The target was the addiction module toxin RelE from Muribaculaceae.

Target sequence: MDEYHLCPLDDIGNPKYEFYFLYKNGRCFCKEFIDSLQQKSDIDELAELLAIMGKVDNNNLPQSKYRHITGGKRDRKDVYEFKTKHLRLYAIKKEPDNYLVVAGYKKGQDKDIAKVFRHFNYIPDRIAIKDESDEVEAGKDSGSDDVK

Starting minibinder: MSRRRKSIYDKRFDRLVKRVKREGELSRLTEVAIIYSVAQIIAELFPDKDGKKQDPSKLIKNINVTVIRDDNGKVIGVKIEVELKNGKKFTLEA

Folding the sequences together gives this model.
């Protein structure tokens, strides 16, 4: 059985929406990509991507920055893409919440989109919120009671 | 330079610096969030001739964030190095 939890991403500062990293079995693909960035240009571009997430209001961003991702007929319908010149970040929108699931480069986006649907087509209706200082390093520590 | 009132970006910057000190490291995400907040603060400090906030990308060439450590290697703050497109450079320590 797959286990899911959310970690808040409080630094976006969007007045309408909340953002979370969505972990599946202790992994967040989005956060792993972010942590892997080494080049200054990618780090600066990620800052731009945070700014875009801070401005989103459904109707105030162009399709070049924010778009809906249509999967197949049996795929979930609430996947959205934030984008900059070279970076893509995928979220499941559970208004007012955005669960960040996958991030990557533009080059390879089809593979990343497939990963979103393969891993997150189903998620539980209730998902526990955990502190960012997650210490569940194999050893298991379940102290949080917050749920989304 | 005249003193200005703190904005939401100043408050976020302060919170992020406290996070770096508490965690003892500068994670990639925290680095990016600091860069974003500093860019917004600088744009507020240097409005255009009409008094309007400039787009940070038109004003700023580069922002570097590094940690400040004491003699024992403990993180005690951050150093922010800013270069503007007009060639001006300045440093902030927090």
């Amino acid at each position: 059985m797959d286990e899911y939890h959310l970690c808040p991403l409080d630094d976006i500062g969007n007045p309408k929406y909340e953002f979370y990293f969505l972990y599946k079995n202790g992994r967040c693909f989005c956060k792993e990509f972010i942590d892997s960035l080494q080049q200054k240009s990618d780090i600066d571009e990620l800052a731009e991507l945070l700014a875009i997430m801070g401005k989103v209001d459904n109707n105030n961003l162009p399709q070049s920055k924010y778009r809906h991702i249509t999967g197949g007929k049996r795929d979930r319908k609430d996947v959205y893409e934030f984008k900059t010149k070279h970076l893509r970040l995928y979220a499941i929108k559970k208004e007012p919440d955005n669960y960040l699931v996958v991030a990557g480069y533009k080059k390879g986006q089809d593979k990343d989109i497939a990963k979103v649907f393969r891993h997150f087509n189903y998620i539980p209706d209730r998902i526990a919120i955990k502190d960012e200082s997650d210490e569940v390093e194999a050893g298991k520590d379940s102290g949080s009671d917050d749920v989304k | 330079m005249s003193r200005r009132r703190k904005s939401i970006y100043d408050k976020r910057f302060d919170r992020l610096v406290k996070r770096v000190k508490r965690e003892g490291e500068l994670s990639r995400l925290t680095e990016v969030a600091i860069i974003y907040s500093v860019a917004q603060i600088i744009a507020e400090l240097f409005p255009d001739k009409d008094g309007k906030k400039q787009d940070p990308s038109k004003l700023i060439k580069n922002i570097n964030v590094t940690v400040i450590r004491d003699d024992n290697g403990k993180v005690i703050g951050v150093k922010i190095e800013v270069e503007l497109k007009n060639g001006k450079k300045f440093t902030l320590e927090a």

Every structure and binding outcome here was predicted from a computed model, not measured.

## Candidate 1: R12N and V32I

With R12N and V32I in place, predicted binding was worse than for the starting design. In the binder, Arg12 on helix 1 had grazed target residues Asp11, Ile12 and Gly13, while Val32 on helix 2 had rested against target Ile43, Leu46, Ala47 and Leu50. The candidate had no reliable pose, and neither mutation could be blamed separately.

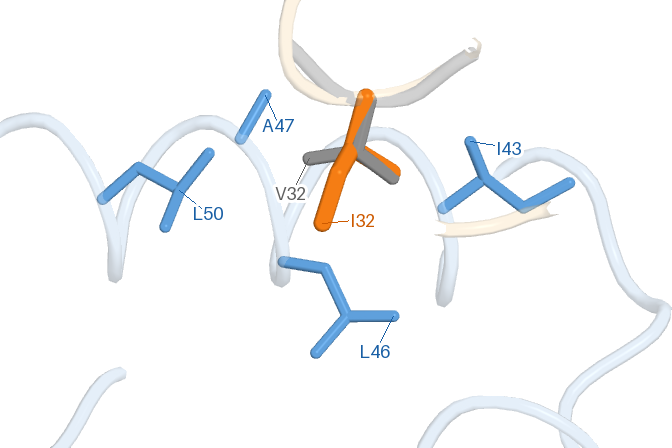
V32I beside target Ile43, Leu46, Ala47 and Leu50, with the old side chain gray, the new one orange and target residues blue. Only one of the repeated predictions is pictured each time, with dashes for its possible hydrogen bonds; the discussion ignores those that don't recur across predictions.

## Candidate 2: L29A and I63V

With L29A and I63V, modelled binding suffered badly. Binder Leu29 had nestled against target Leu9, Phe21 and Ile34, and the backbone of binder Ile63 had hydrogen-bonded to target Lys40. No dependable pose emerged. Valine retains that backbone, so lost hydrophobic packing at position 29 seemed the likelier cause, though it was not isolated.

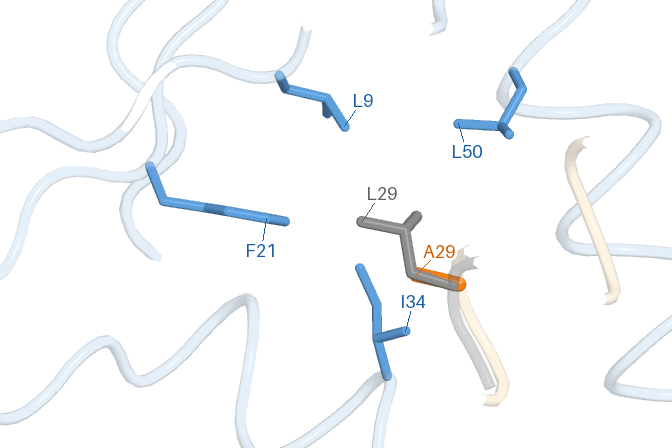
L29A laid onto the earlier pose, near target Leu9, Phe21, Ile34 and Leu50.

## Candidate 3: V32I and I35G

After V32I and I35G, predicted affinity was about the same, and the starting design remained the current lead. Binder Ile35 had skimmed target Ile43, Asp44 and Ala47. The binder now sat differently, with neither mutated residue in steady contact, so the tie did not show that isoleucine fitted Val32's site.

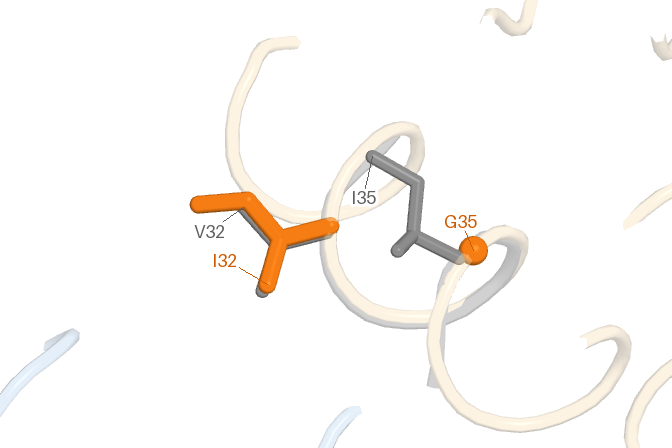
V32I and I35G, with the old binder laid onto the new pose and no target residue near enough to draw.

## Candidate 4: R28Q and E31L

Swapped into the current lead, R28Q and E31L impaired predicted binding. On binder helix 2, Arg28 had lain against target Ile34, Asp35 and Ile43 and hydrogen-bonded to the target's Leu37 backbone. Binder Glu31 had also met Ile43. The shorter glutamine may have lost arginine's reach, but the uncertain pose left the cause open.

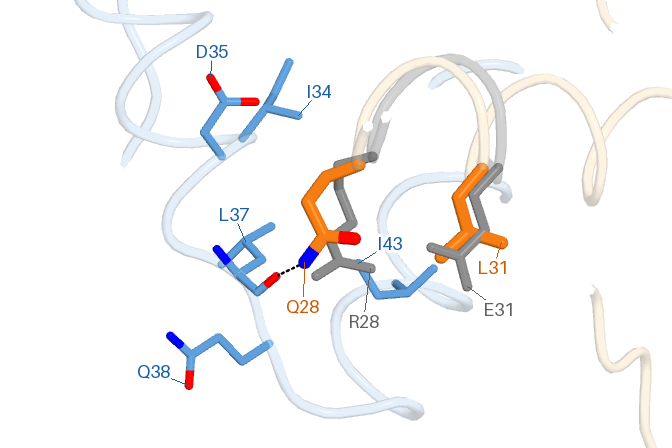
R28Q and E31L near target Ile34, Asp35, Leu37, Gln38 and Ile43.

## Candidate 5: V32I

With V32I alone, the target was predicted to be engaged far worse than by the current lead. Binder Val32's hydrophobic contacts gave way to an unresolved pose. Isoleucine adds just one carbon, which suggested that this patch of target helix had little room to spare.

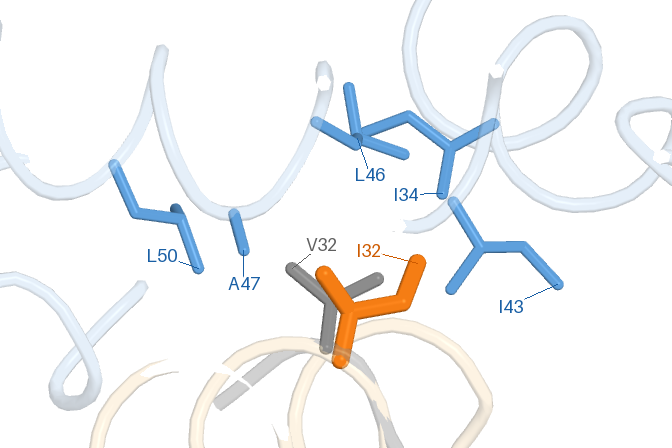
V32I among target Ile34, Ile43, Leu46, Ala47 and Leu50.

## Candidate 6: E31M and V32W

As for E31M and V32W, computed binding suffered severely. Both binder positions had leaned on target Ile43, and the candidate could not be placed with confidence. Crowding by tryptophan would agree with the isoleucine result, although methionine may have contributed.

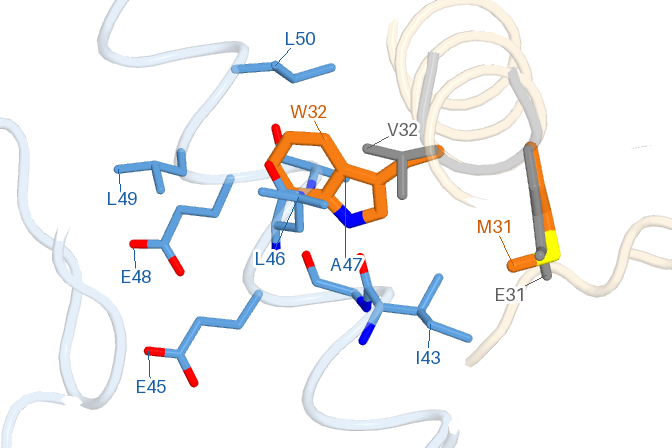
V32W and E31M laid onto the earlier pose, along target residues Ile43 to Leu50.

## Candidate 7: N62R and N86P

After N62R and N86P, expected affinity was lower. Asn62, on binder strand 1, had hydrogen-bonded to target Lys40, whereas the binder's loop residue Asn86 had no lasting target contact. Arginine might have repelled the lysine, or proline strained the loop, but there was no trustworthy pose to decide.

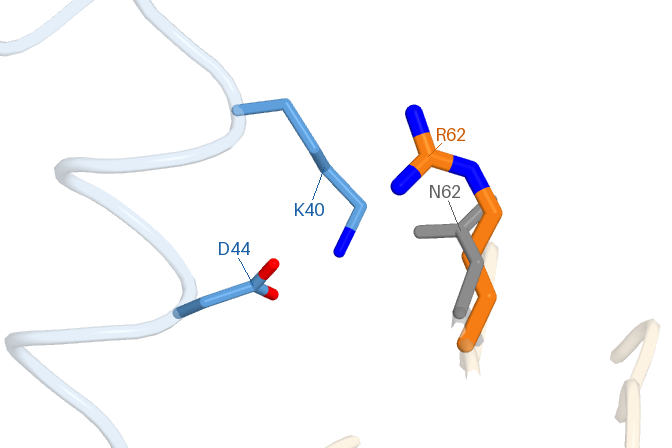
N62R near target Lys40 and Asp44.

## Candidate 8: R12N and Y36L

Introduced into the current lead, R12N and Y36L greatly boosted predicted binding, and both were carried forward. On binder helix 2, Tyr36 had met target Ala51, while Leu36 reached both Ala51 and Leu50, plausibly fitting that nonpolar surface better. Binder Asn12 only brushed the target loop at Asp10 to Ile12, but binder Arg15 gained a salt bridge to target Asp11. Neither mutation was tested alone, so the credit belonged to the pair.

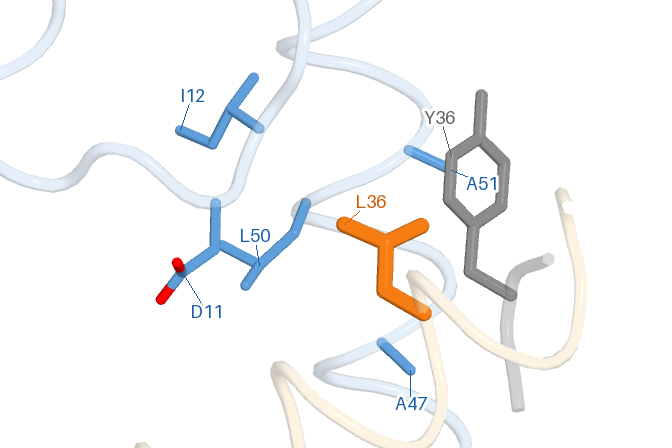
Y36L with target Asp11, Ile12, Ala47, Leu50 and Ala51.

## Candidate 9: I63D

With I63D in place, modelled engagement was far worse than for the current lead. Binder Asp63 kept the backbone hydrogen bond to target Lys40 and added a salt bridge to it, and new contacts appeared elsewhere. However, it sat near target Asp44, and binder Asn62 lost its bond to Lys40. Charge repulsion and that loss may have outweighed the gains.

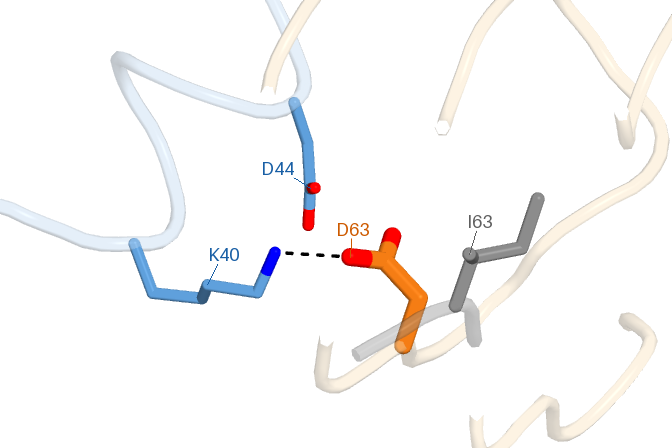
I63D beside target Lys40 and Asp44.

## Candidate 10: L16T

In the case of L16T, predicted binding improved, and the mutation joined the current lead. This position on binder helix 1 made only glancing contact with target Asp11 before and after, so the contacts did not explain the gain. A small polar residue may have suited the acidic neighbour better.

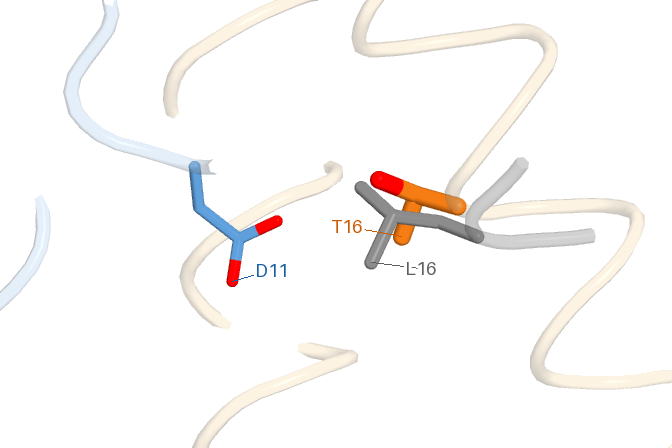
L16T next to target Asp11.

## Candidate 11: N12F

After N12F, computed affinity was much lower. Binder Asn12 had lightly touched target Asp10, Asp11 and Gly13, whereas phenylalanine pressed against Asp11, Ile12 and Gly13. Other contacts formed too, but binder Arg28 lost its packing against target Leu37. A bulky ring on this acidic loop may have shifted the binder unfavorably.

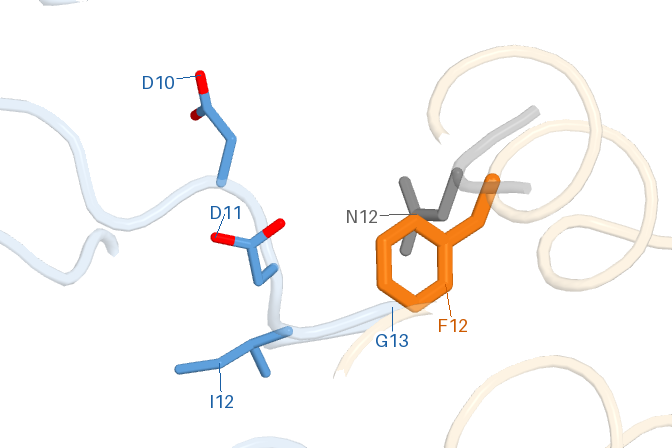
N12F by target Asp10, Asp11, Ile12 and Gly13.

## Candidate 12: N12H and E31V

Swapped into the current lead, N12H and E31V sharply impaired predicted binding. Binder His12, like asparagine, only skirted the target loop. Binder Val31 scarcely reached target Ile43, where Glu31 had rested, and binder Val32 lost its contact with Ile43 too. A short, branched residue at position 31 may have covered that side chain poorly.

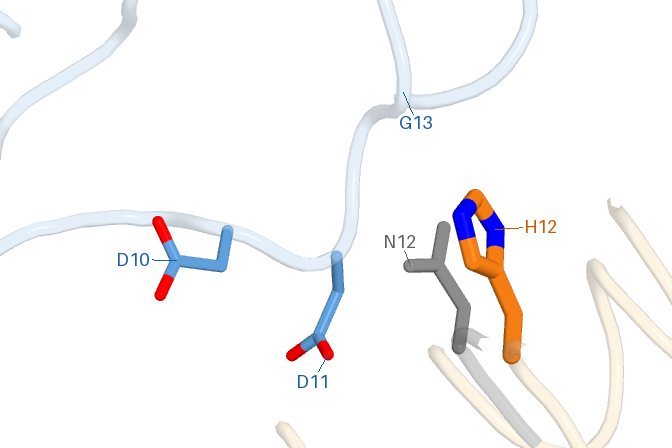
N12H near target Asp10, Asp11 and Gly13.

## Candidate 13: N12H

With only N12H in place, the target was predicted to be bound less well than by the current lead. The faint contacts with target Asp10, Asp11 and Gly13 persisted and offered no explanation. The drop was smaller than in the previous candidate, implying that E31V had added harm there.

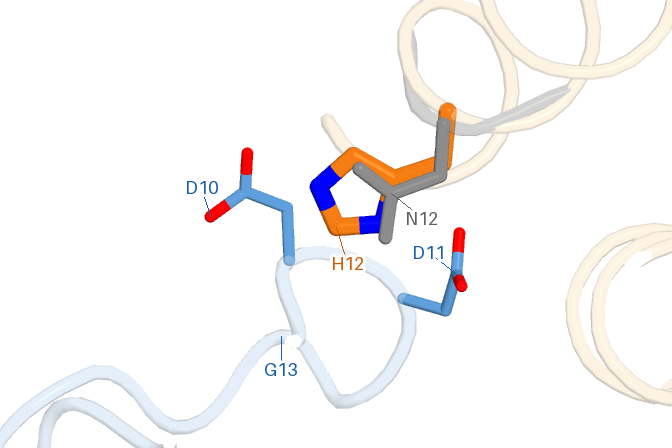
N12H alongside target Asp10, Asp11 and Gly13.

## Candidate 14: A33N and N64Q

With A33N and N64Q, expected binding suffered heavily. Binder Asn33 kept alanine's contact with target Asp11 and added a hydrogen bond, while binder Gln64 settled against target Lys40, which Asn64 had only grazed. These added contacts did not account for the loss. Burying a larger polar group at position 33 was one possible cost.

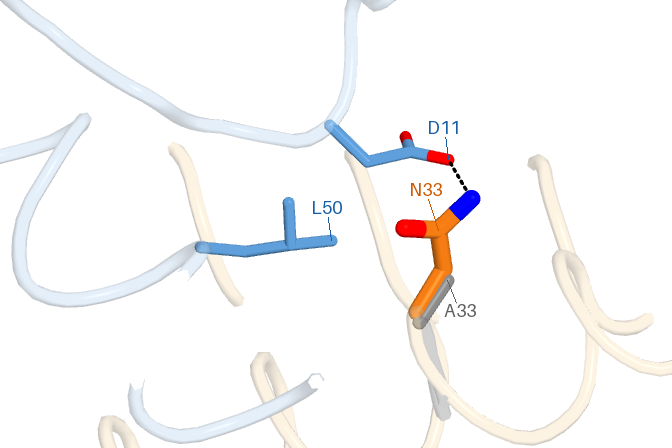
A33N with target Asp11 and Leu50.

## Candidate 15: R28P and V32A

After R28P and V32A, predicted affinity was higher, and both entered the current lead. Binder Pro28 lay against target Ile34, Asp35 and Leu37, giving up arginine's Ile43 contact and its hydrogen bond to the Leu37 backbone. Binder Ala32 kept target Leu46 and Ala47 but released Ile43 and Leu50, and binder Leu29 lost target Ile34. Proline may have steadied the beginning of helix 2 while alanine eased a tight fit, but their effects were not separated.

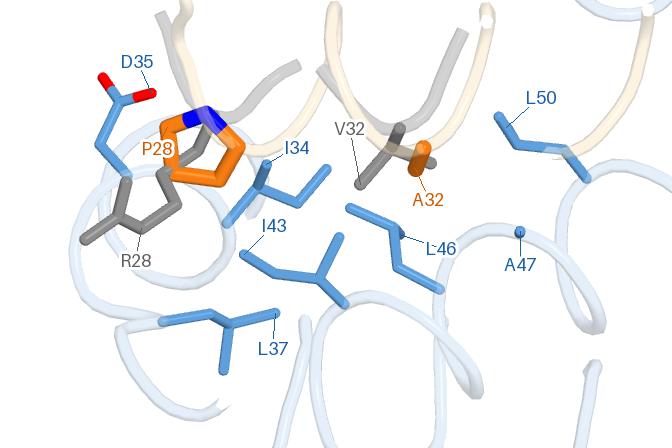
R28P and V32A with target Ile34, Asp35, Leu37, Ile43, Leu46, Ala47 and Leu50.

## Candidate 16: R19I

Placed in the current lead, R19I left predicted binding about the same and was not kept. Arg19 on binder helix 1 had formed a salt bridge with target Asp11, whereas isoleucine merely brushed target Glu132. That bridge therefore appeared dispensable in this background.

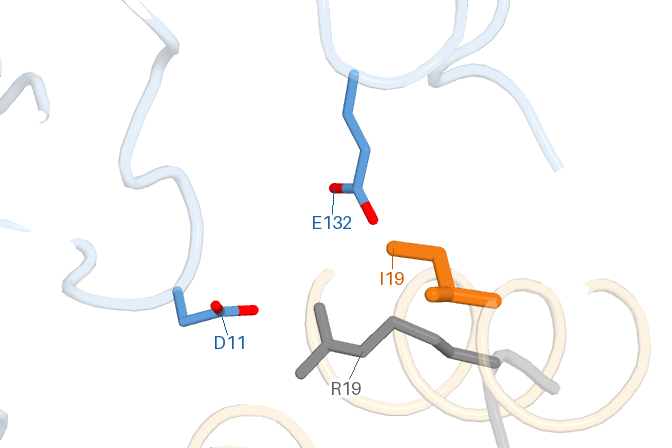
R19I near target Asp11 and Glu132.

## The resulting design

The best design overall was candidate 15, carrying R12N, L16T, R28P, V32A and Y36L. It was predicted to bind far better than the start, with a confidently modelled interface.

Final sequence: MSRRRKSIYDKNFDRTVKRVKREGELSPLTEAAIILSVAQIIAELFPDKDGKKQDPSKLIKNINVTVIRDDNGKVIGVKIEVELKNGKKFTLEA

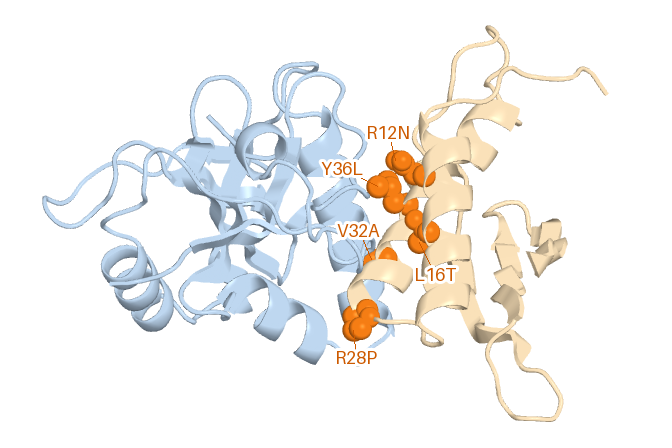
The final complex, with the target pale blue, the binder pale orange and side chains that differ from the start as orange spheres.

## What the predictions favored

The predictions favored compact, mostly nonpolar side chains on binder helix 2. Its Pro28 met target Ile34, Asp35 and Leu37, and its Leu29 met target Leu9, Phe21 and Leu50. Binder Ala32, Ile35 and Leu36 together covered target Leu46, Ala47, Leu50 and Ala51, while the longer binder Glu31 reached target Ile43.

Polar contacts flanked this patch. Target Asp11 took a hydrogen bond from binder Thr16, contact from the small Ala33 and an apparently optional salt bridge from Arg19. Target Lys40 hydrogen-bonded to binder Asn62 and the Ile63 backbone.

The clearest binder changes to avoid were enlarging position 32 beyond valine, putting a ring at 12, and placing aspartate at 63 near target Asp44. Shortening Leu29 or Glu31, enlarging Ala33 and making position 62 positive were also disfavored, though only tested in pairs. Extra contacts alone did not reliably improve predicted binding.